Substitutions in a minibinder against a bacterial RNA ligase domain-containing protein

The target was an RNA ligase domain-containing protein from bacteria.

Target sequence: MTETHPPIVDFQKIKSPFKRVTNERGHYVVTPEIEEGYEWVFENGVRAVDKLHGTNICVNFRDGQVIAVDNRTTRILQYPIEIPNRPSGNKSRFLLGILHAAERGWLESFDNGRIFGELIGPEINTNLHEAHHSLFVPFSYLYDRCHWKSWVSNKYPKTYDSISDWFKTLTSLFTERVFKKQVLAEGLVFCHPDGRMAKLRRDMFDWYEGPRHGD

Starting binder sequence: INLLVLDAFIESLYQGEYNHFEEFAEYLIRRAKKEGDKELVKFLEKALKEFKKARATGDEKAIEKFRKKLSREAKKSKNPYIQHIYETAKKFQ

Backbone model:
């Protein structure tokens, strides 16, 4: 009865649908072999969803109000604010991103629980999507509005070589839809209707020459 | 009006996050207008204008003077959101 804040819920770590190896240059890259247990990625009804380059957050609601914001395993903000805690010099970017999402109507009709998503913006990573301010993007928005219909309809050849070629020019659907700009996508999140997920990034390919993420 | 947002608005002022303070102020003004809270609109618009003037001097003494004035002005109001601003500012003093 005295618990005032929800527990932190972390994201499950997800793999690529293709097995990865360390190449001769020391990079951990995909190969044509399908990762065991990930054959489902290629089934009908799976969505290939735009993978944004930001930071994962969880927004916690109670009675229609934001009461806590988490970054995987860390409570970043909570109501009421804890005054003695001073390592938080940039916590504001998280809440501002959520407020901008609310103003866009992306958070309507949510009373209690958690919304997971990606925070992007000028103060987050490299700002790949060229956002002008912090913006929280719910995964539900991406799932609903920012997936490639050619994948879910099974009209796209789903071979390694075809996917590899596609990634060379793949641009972010979200960035075009919301910011009207053309930027190369970080990658895709494959989402099964039953909740299973897999990720594939552009920088996981052997041909990729730019800076690579650590996993 | 979300109380966590009011808290973060004041925290940004006391932590020197002045761009964020202005962004929160602008959001809160838009929200207060939408909710028809004319007293809160006037309070926040005045505060934002005075803050920008103090900030433009480049002098942290002007910012500290602003913090004190904001707290004094908030204390005078019976508006529940302005009172919350006052109570939150007290926590940082």
């Amino acid at each position: 009865m005295t618990e005032t804040h929800p527990p932190i819920v972390d994201f499950q770590k997800i793999k690529s649908p293709f097995k990865r190896v360390t190449n001769e240059r020391g990079h951990y890259v995909v190969t044509p072999e399908i990762e065991e247990g990930y054959e489902w990625v290629f089934e009908n009804g799976v969505r290939a969803v735009d993978k944004l380059h930001g930071t994962n957050i969880c927004v916690n609601f109670r009675d229609g109000q934001v009461i806590a914001v988490d970054n995987r395993t860390t409570r970043i903000l909570q109501y009421p604010i804890e005054i003695p805690n001073r390592p938080s010099g940039n916590k504001s970017r998280f809440l501002l991103g959520i407020l901008h999402a609310a103003e866009r109507g992306w958070l309507e009709s949510f009373d209690n629980g958690r919304i997971f998503g990606e925070l992007i913006g000028p103060e987050i990573n490299t700002n790949l999507h060229e956002a002008h301010h912090s913006l929280f993007v719910p995964f539900s928005y991406l799932y609903d509005r920012c997936h490639w219909k050619s994948w879910v309809s099974n009209k796209y050849p789903k071979t390694y070589d075809s996917i590899s070629d596609w990634f060379k020019t793949l641009t972010s659907l979200f960035t075009e839809r919301v910011f009207k700009k053309q930027v190369l996508a970080e990658g895709l999140v494959f989402c099964h209707p039953d909740g299973r997920m897999a990720k594939l990034r552009r920088d996981m390919f052997d041909w990729y020459e730019g800076p690579r993420h650590g996993d | 009006i979300n109380l966590l947002v009011l808290d973060a608005f004041i925290e940004s002022l006391y932590q020197g996050e002045y761009n964020h303070f202005e962004e929160f102020a602008e959001y809160l003004i838009r929200r207060a207008k939408k909710e028809g809270d004319k007293e809160l609109v006037k309070f926040l618009e005045k505060a934002l204008k005075e803050f920008k003037k103090a900030r433009a001097t480049g002098d942290e003494k002007a910012i500290e003077k602003f913090r004190k004035k904001l707290s004094r002005e908030a204390k005078k109001s019976k508006n529940p959101y302005i009172q919350h601003i006052y109570e939150t500012a007290k926590k940082f003093q």

Every structure and effect reported here came from computational prediction rather than measurement.

1. The first mutant combined D7L and E11I in binder helix 1. Both original residues lay against target I81, and D7 also touched target Y79 and hydrogen-bonded to the I81 backbone. With these substitutions, the binder was predicted to hold the target far less firmly. L7 met target I81 and I83, which I11 only grazed. A leucine side chain cannot hydrogen-bond, so the lost backbone bond was a plausible cost, although neither substitution was tested alone. The starting design remained the parent sequence.

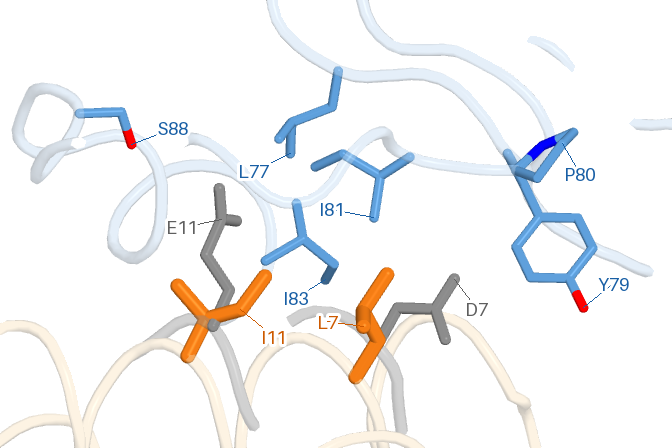
D7L and E11I near target Y79, I81 and I83, with old side chains in gray, new ones in orange and target residues in blue. Here and below, any dashes link polar atoms that lie close in one sampled model; the description keeps to bonds found in a majority of the models.

2. L4I changed a helix 1 leucine that sat among target V66, Q78, Y79 and L95. The mutant was annotated as affinity-enhancing in the prediction. I4 touched the same residues, while binder N2 gave up its hydrogen bond to target Q65 and settled against V66, and the binder L3 backbone bonded to Q65 instead. Isoleucine branches closer to the backbone, which may have seated the binder's N-terminus more favorably. L4I entered the parent sequence.

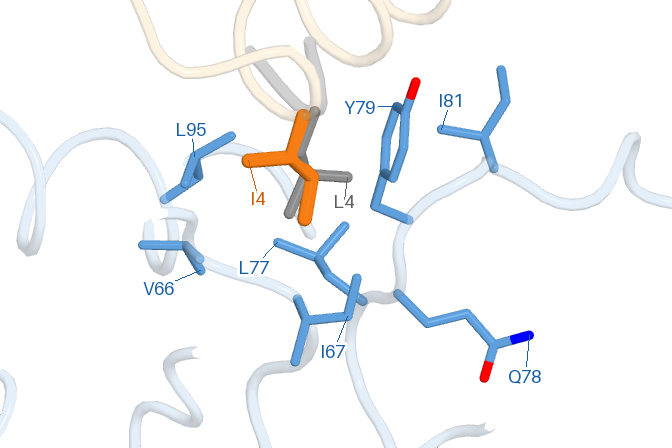
L4I among target V66, Q78, Y79 and L95.

3. Q15N in helix 1 was paired with F24L in helix 2. Q15 had only brushed the target loop around P84 to S88, whereas F24 covered target S92, L95, L96 and L99. The binder bearing both was predicted to underperform the parent sequence by a wide margin. N15 rested on target S88, but L24 retained only L96. Leucine probably could not span the hydrophobic helix face as the ring had, though Q15N may have contributed. Neither was kept.

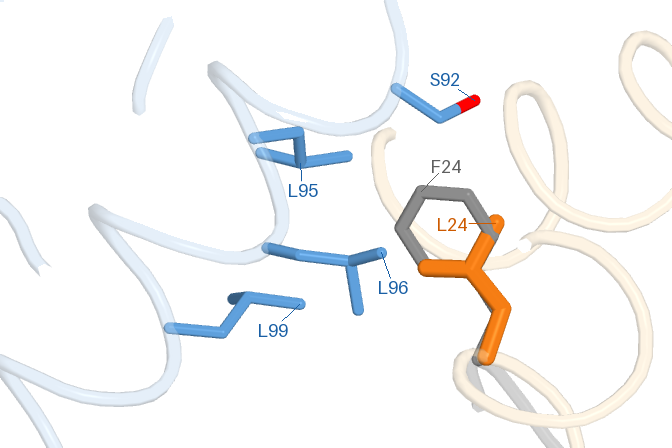
F24L beside target S92, L95, L96 and L99.

4. K91Y replaced a lysine in binder helix 5 that leaned on target I83. Relative to the parent sequence, the mutant was expected to bind worse. Y91 still touched I83, and binder F92 reached target R86, but at the N-terminus binder N2 lost target V66 and binder L3 lost its bond to target Q65. The rigid ring may have nudged the binder enough to loosen those contacts. K91 stayed.

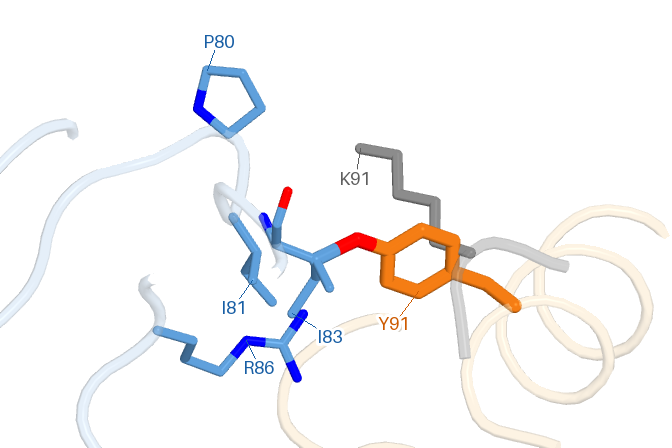
K91Y near target I81, I83 and R86.

5. R30Q altered the helix 2 arginine that formed a salt bridge with target E103. According to the prediction, it made the binder much worse at holding the target. Q30 found no lasting partner, and the binder's N-terminal hydrogen bonds to target Q65 and V66 also disappeared. Glutamine is polar but shorter and uncharged, which suggested that polarity alone could not replace the charge pair. The substitution was dropped.

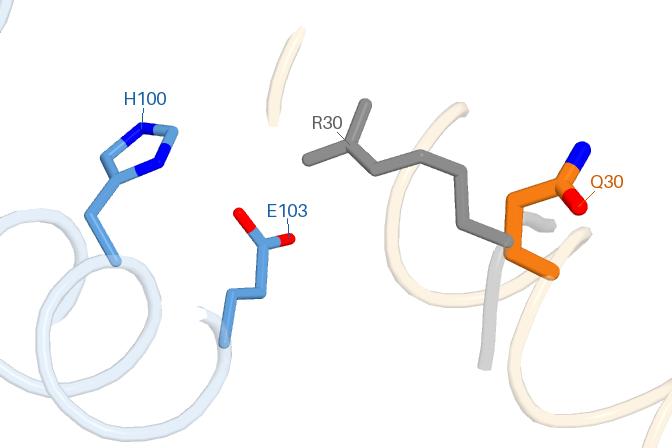
R30Q with target H100 and E103.

6. K91L put an aliphatic side chain in place of the binder lysine next to target I83. With K91L, the modelled binder appeared to bind less tightly. L91 kept the I83 contact, but the binder shifted on the target, its E17 meeting target G89 and its N2 leaving target Q65 and V66. As with tyrosine, a more hydrophobic neighbor for I83 brought no gain, perhaps because lysine's flexibility or charge mattered. The parent sequence was unchanged.

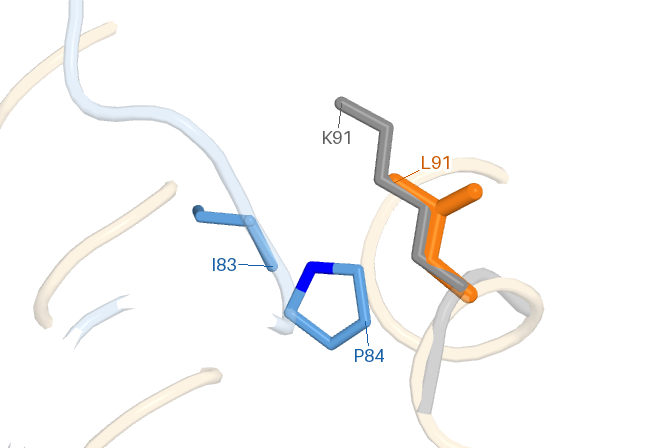
K91L near target I83 and P84, with the old binder laid onto the new pose.

7. R30L exchanged the binder's salt-bridge partner for target E103 for a leucine. With R30L, the binder was computed to hold the target far less firmly. L30 hardly reached E103, and binder N2 came away from target Q65 and V66. A short nonpolar side chain offers little to a carboxylate, so the missing charge pair was again the likely cause. R30 was retained.

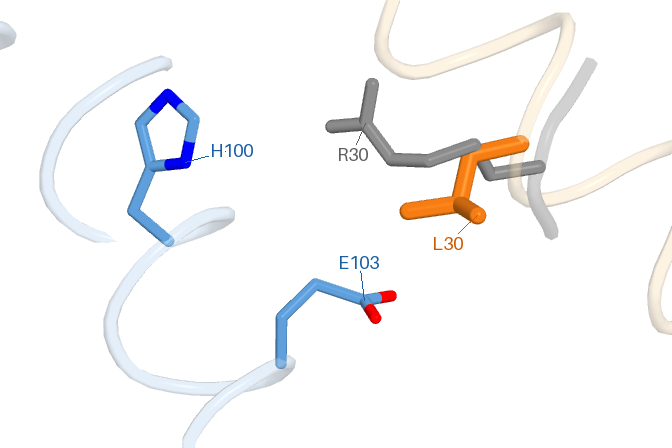
R30L with target H100 and E103.

8. E23P changed a helix 2 glutamate that rested against target L96. The prediction marked this mutant as strongly affinity-lowering. P23 made only glancing contact with L96, and binder N2 lost target Q65 and V66. Proline lacks the amide hydrogen needed for helical hydrogen bonding, so it may have strained the helix that presented binder F24, Y27 and R30. It was not carried forward.

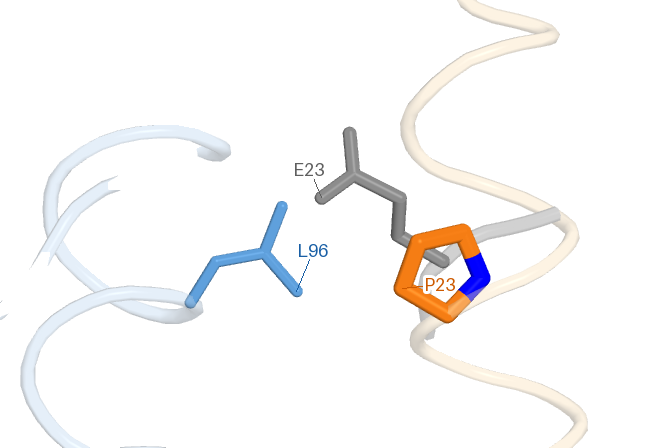
E23P beside target L96.

9. E17L replaced a binder loop glutamate that had no consistent contact with the target. The binder bearing E17L underperformed the parent sequence in the prediction. L17 skimmed target S88 and S92, and nearby binder H20 lost a hydrogen bond to target N90. These small polar target residues probably gave leucine too little hydrophobic surface to repay that loss. E17 stayed in place.

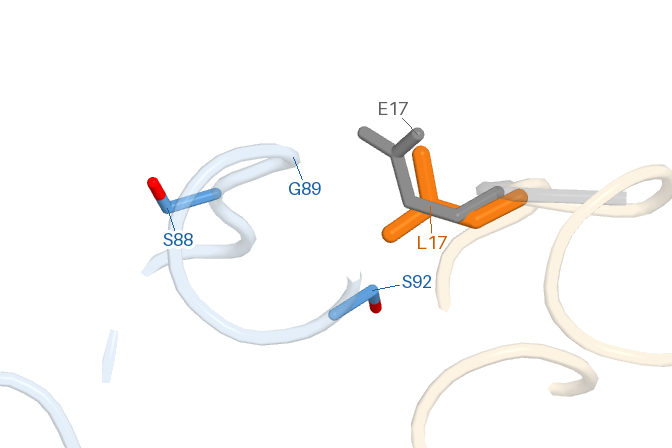
E17L near target S88, G89 and S92.

10. I1M and D7E were made together. Binder I1 had scarcely touched target Q65, while D7 contacted target Y79 and I81 and bonded to the I81 backbone. Relative to the parent sequence, the mutant was predicted to bind better. M1 hydrogen-bonded to Q65 through its backbone, and E7 kept the aspartate's contacts while adding target P80. Binder I4 also reached I81, although binder F92 lost that residue and binder E11 lost a salt bridge to the target's K91. Glutamate's extra reach may have helped, but its effect could not be separated from that of I1M. Both joined the parent sequence.

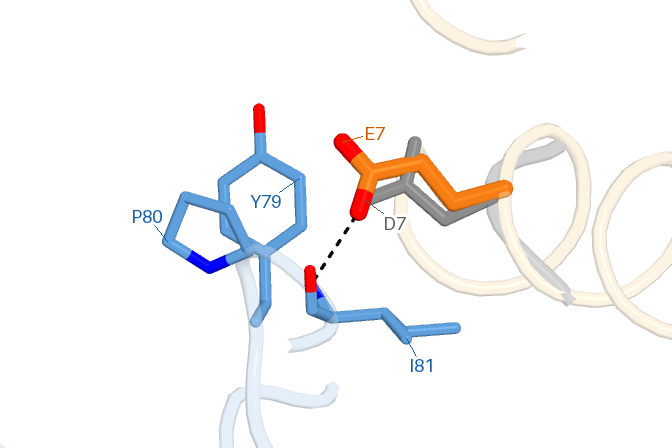
D7E beside target Y79, P80 and I81.

11. R30Y placed an aromatic ring where the binder arginine paired with target E103. According to the prediction, R30Y left the binder much worse at holding the target. Y30 only grazed E103, and no other contacts were gained or lost. This made it the clearest indication that the salt bridge itself mattered. The mutant was set aside.

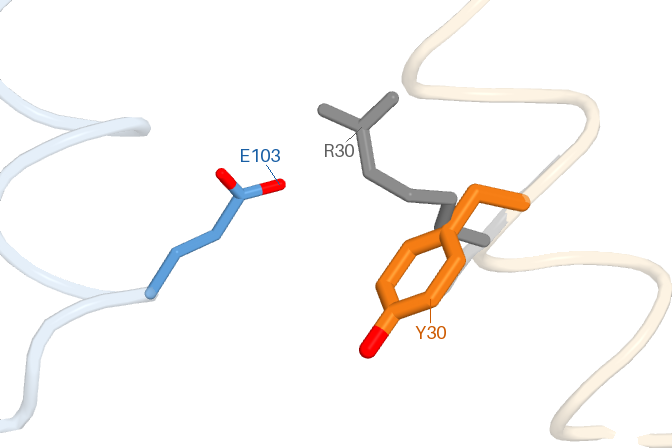
R30Y opposite target E103.

12. I4F was combined with F24L. Binder I4 had nestled among target V66, Q78, Y79, I81 and L95, and F24 had spanned target S92, L95, L96 and L99. With both substitutions, the binder appeared in the model to bind less tightly. F4 lay against target Q65, Y79 and P80, no longer touching V66 or L95, while L24 again kept only L96. Binder M1 and N2 lost their hydrogen bonds to the target. Poorer hydrophobic fit at either position could have been responsible, and neither substitution was kept.

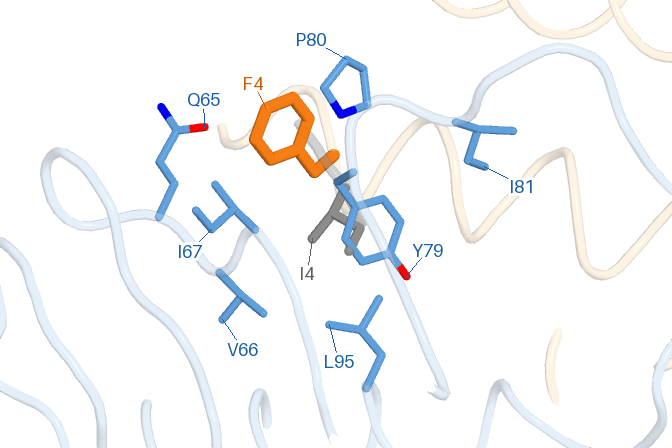
I4F among target Q65, V66, Y79, P80 and L95.

13. L3T and I4W changed neighboring helix 1 residues. L3 had touched target Y79 and bonded through its backbone to target Q65, while I4 occupied the site lined by target V66, Y79, I81 and L95. With this pair, the binder was predicted to hold the target far less firmly. T3 kept the backbone bond but lost Y79. W4 extended to target I98 and L99 but gave up Q78 and I81, and the hydrogen bonds from binder M1 and N2 vanished. Tryptophan's bulk may have displaced the N-terminus, though L3T could have shared the blame. Both were discarded.

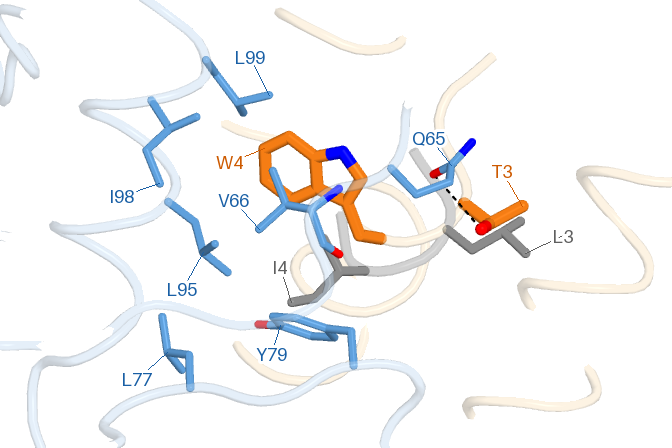
L3T and I4W near target Q65, V66, Y79, L95, I98 and L99.

14. K91Y was tried again, now in the parent sequence carrying I1M and D7E, where binder K91 still lay against target I83. The mutant was annotated as sharply lowering predicted affinity. Y91 touched target I83 and P84, but binder M1 and N2 lost their bonds to target Q65 and V66. As in the earlier mutants at this position, local contact survived while the N-terminus loosened, which may have been the main cost. The lysine was kept.

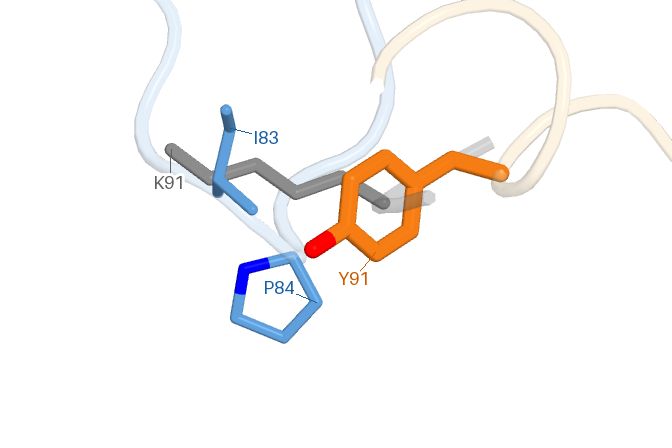
K91Y beside target I83 and P84.

15. V5A shortened a helix 1 side chain that contacted target L95 and L99. The binder bearing V5A was predicted to outperform the parent sequence. A5 touched only L99, and binder N2 lost contact with target Q65. However, binder I4 gained target L77, binder E11 met target I81, and binder E23 hydrogen-bonded to target H100. The smaller, helix-favoring alanine may have let the surrounding residues settle closer. V5A was added to the parent sequence.

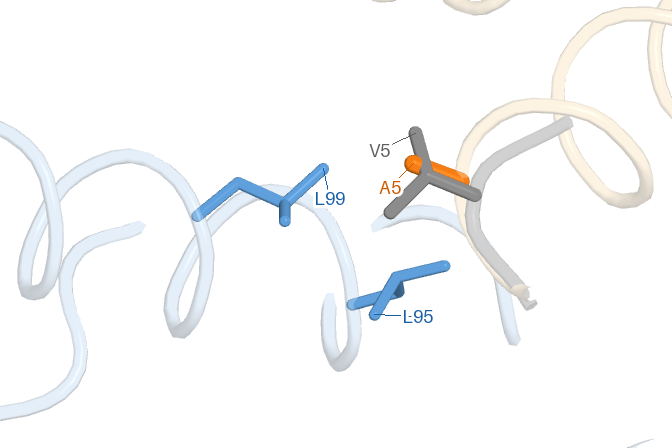
V5A next to target L95 and L99.

16. L3F was paired with I4V. Binder L3 had contacted target Q65 and Y79, and I4 had touched target V66, L77, Q78, Y79, I81 and L95. Relative to the parent sequence, the mutant was expected to bind worse. F3 merely brushed Q65, V4 kept only Y79 and L95, and the binder's N-terminal hydrogen bonds were lost. New contacts around target I81 and P84 evidently did not compensate. Valine was probably too small for the site, although its effect was not isolated from L3F. Neither was adopted.

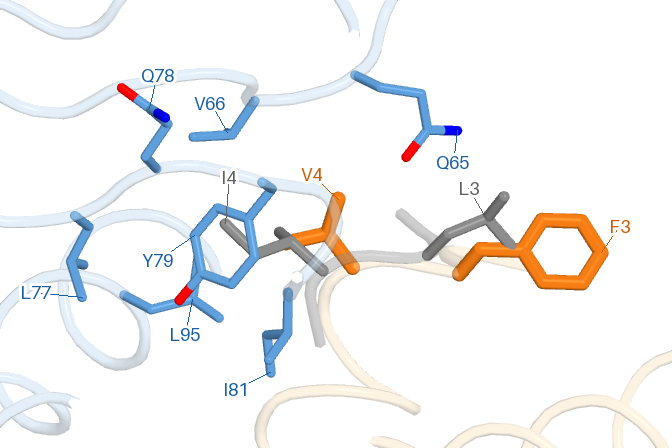
L3F and I4V among target Q65, V66, L77, Y79, I81 and L95.

The best design overall was mutant 15, which carried I1M, L4I, V5A and D7E. It was predicted to bind far better than the starting design, and its interface was modelled with confidence.

Final binder sequence: MNLIALEAFIESLYQGEYNHFEEFAEYLIRRAKKEGDKELVKFLEKALKEFKKARATGDEKAIEKFRKKLSREAKKSKNPYIQHIYETAKKFQ

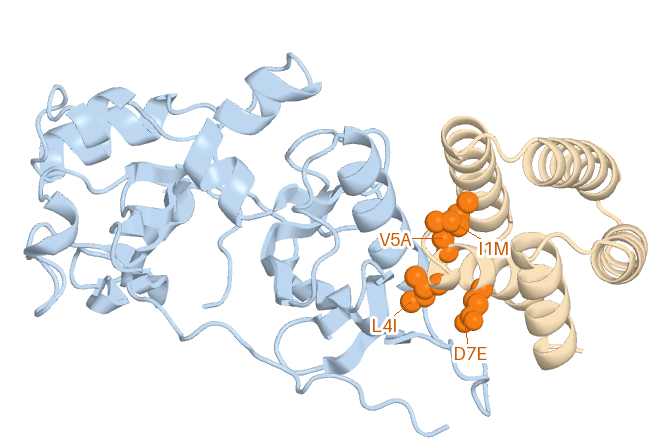
The whole final complex, with the target in pale blue, the binder in pale orange and the side chains that differ from the start as orange spheres.

The predictions favored a close fit between binder helix 1 and the target surface formed by V66, L77 to I81, L95 and L99. Isoleucine suited binder position 4 better than leucine, and alanine suited position 5 better than valine. Glutamate at position 7, introduced together with M1, preserved a hydrogen bond to the target I81 backbone. Binder residues 1 to 3 bonded to target Q65 and V66, with L3 also resting on Y79, and most unfavorable mutants lost some of these contacts.

Along the target helix, the predictions favored arginine at binder position 30, opposite target E103, over every replacement tried. They also supported keeping the ring of binder F24 over target L95, L96 and L99, though only double mutants tested it. Binder H20, Y27 and F92 contributed contacts but were never varied. The substitutions to avoid were proline at binder position 23, leucine at loop position 17, and tyrosine or leucine at position 91. On the weaker evidence of paired substitutions, the predictions also disfavored aromatic residues or valine at position 4 and hydrophobic replacements for the acidic residues at positions 7 and 11.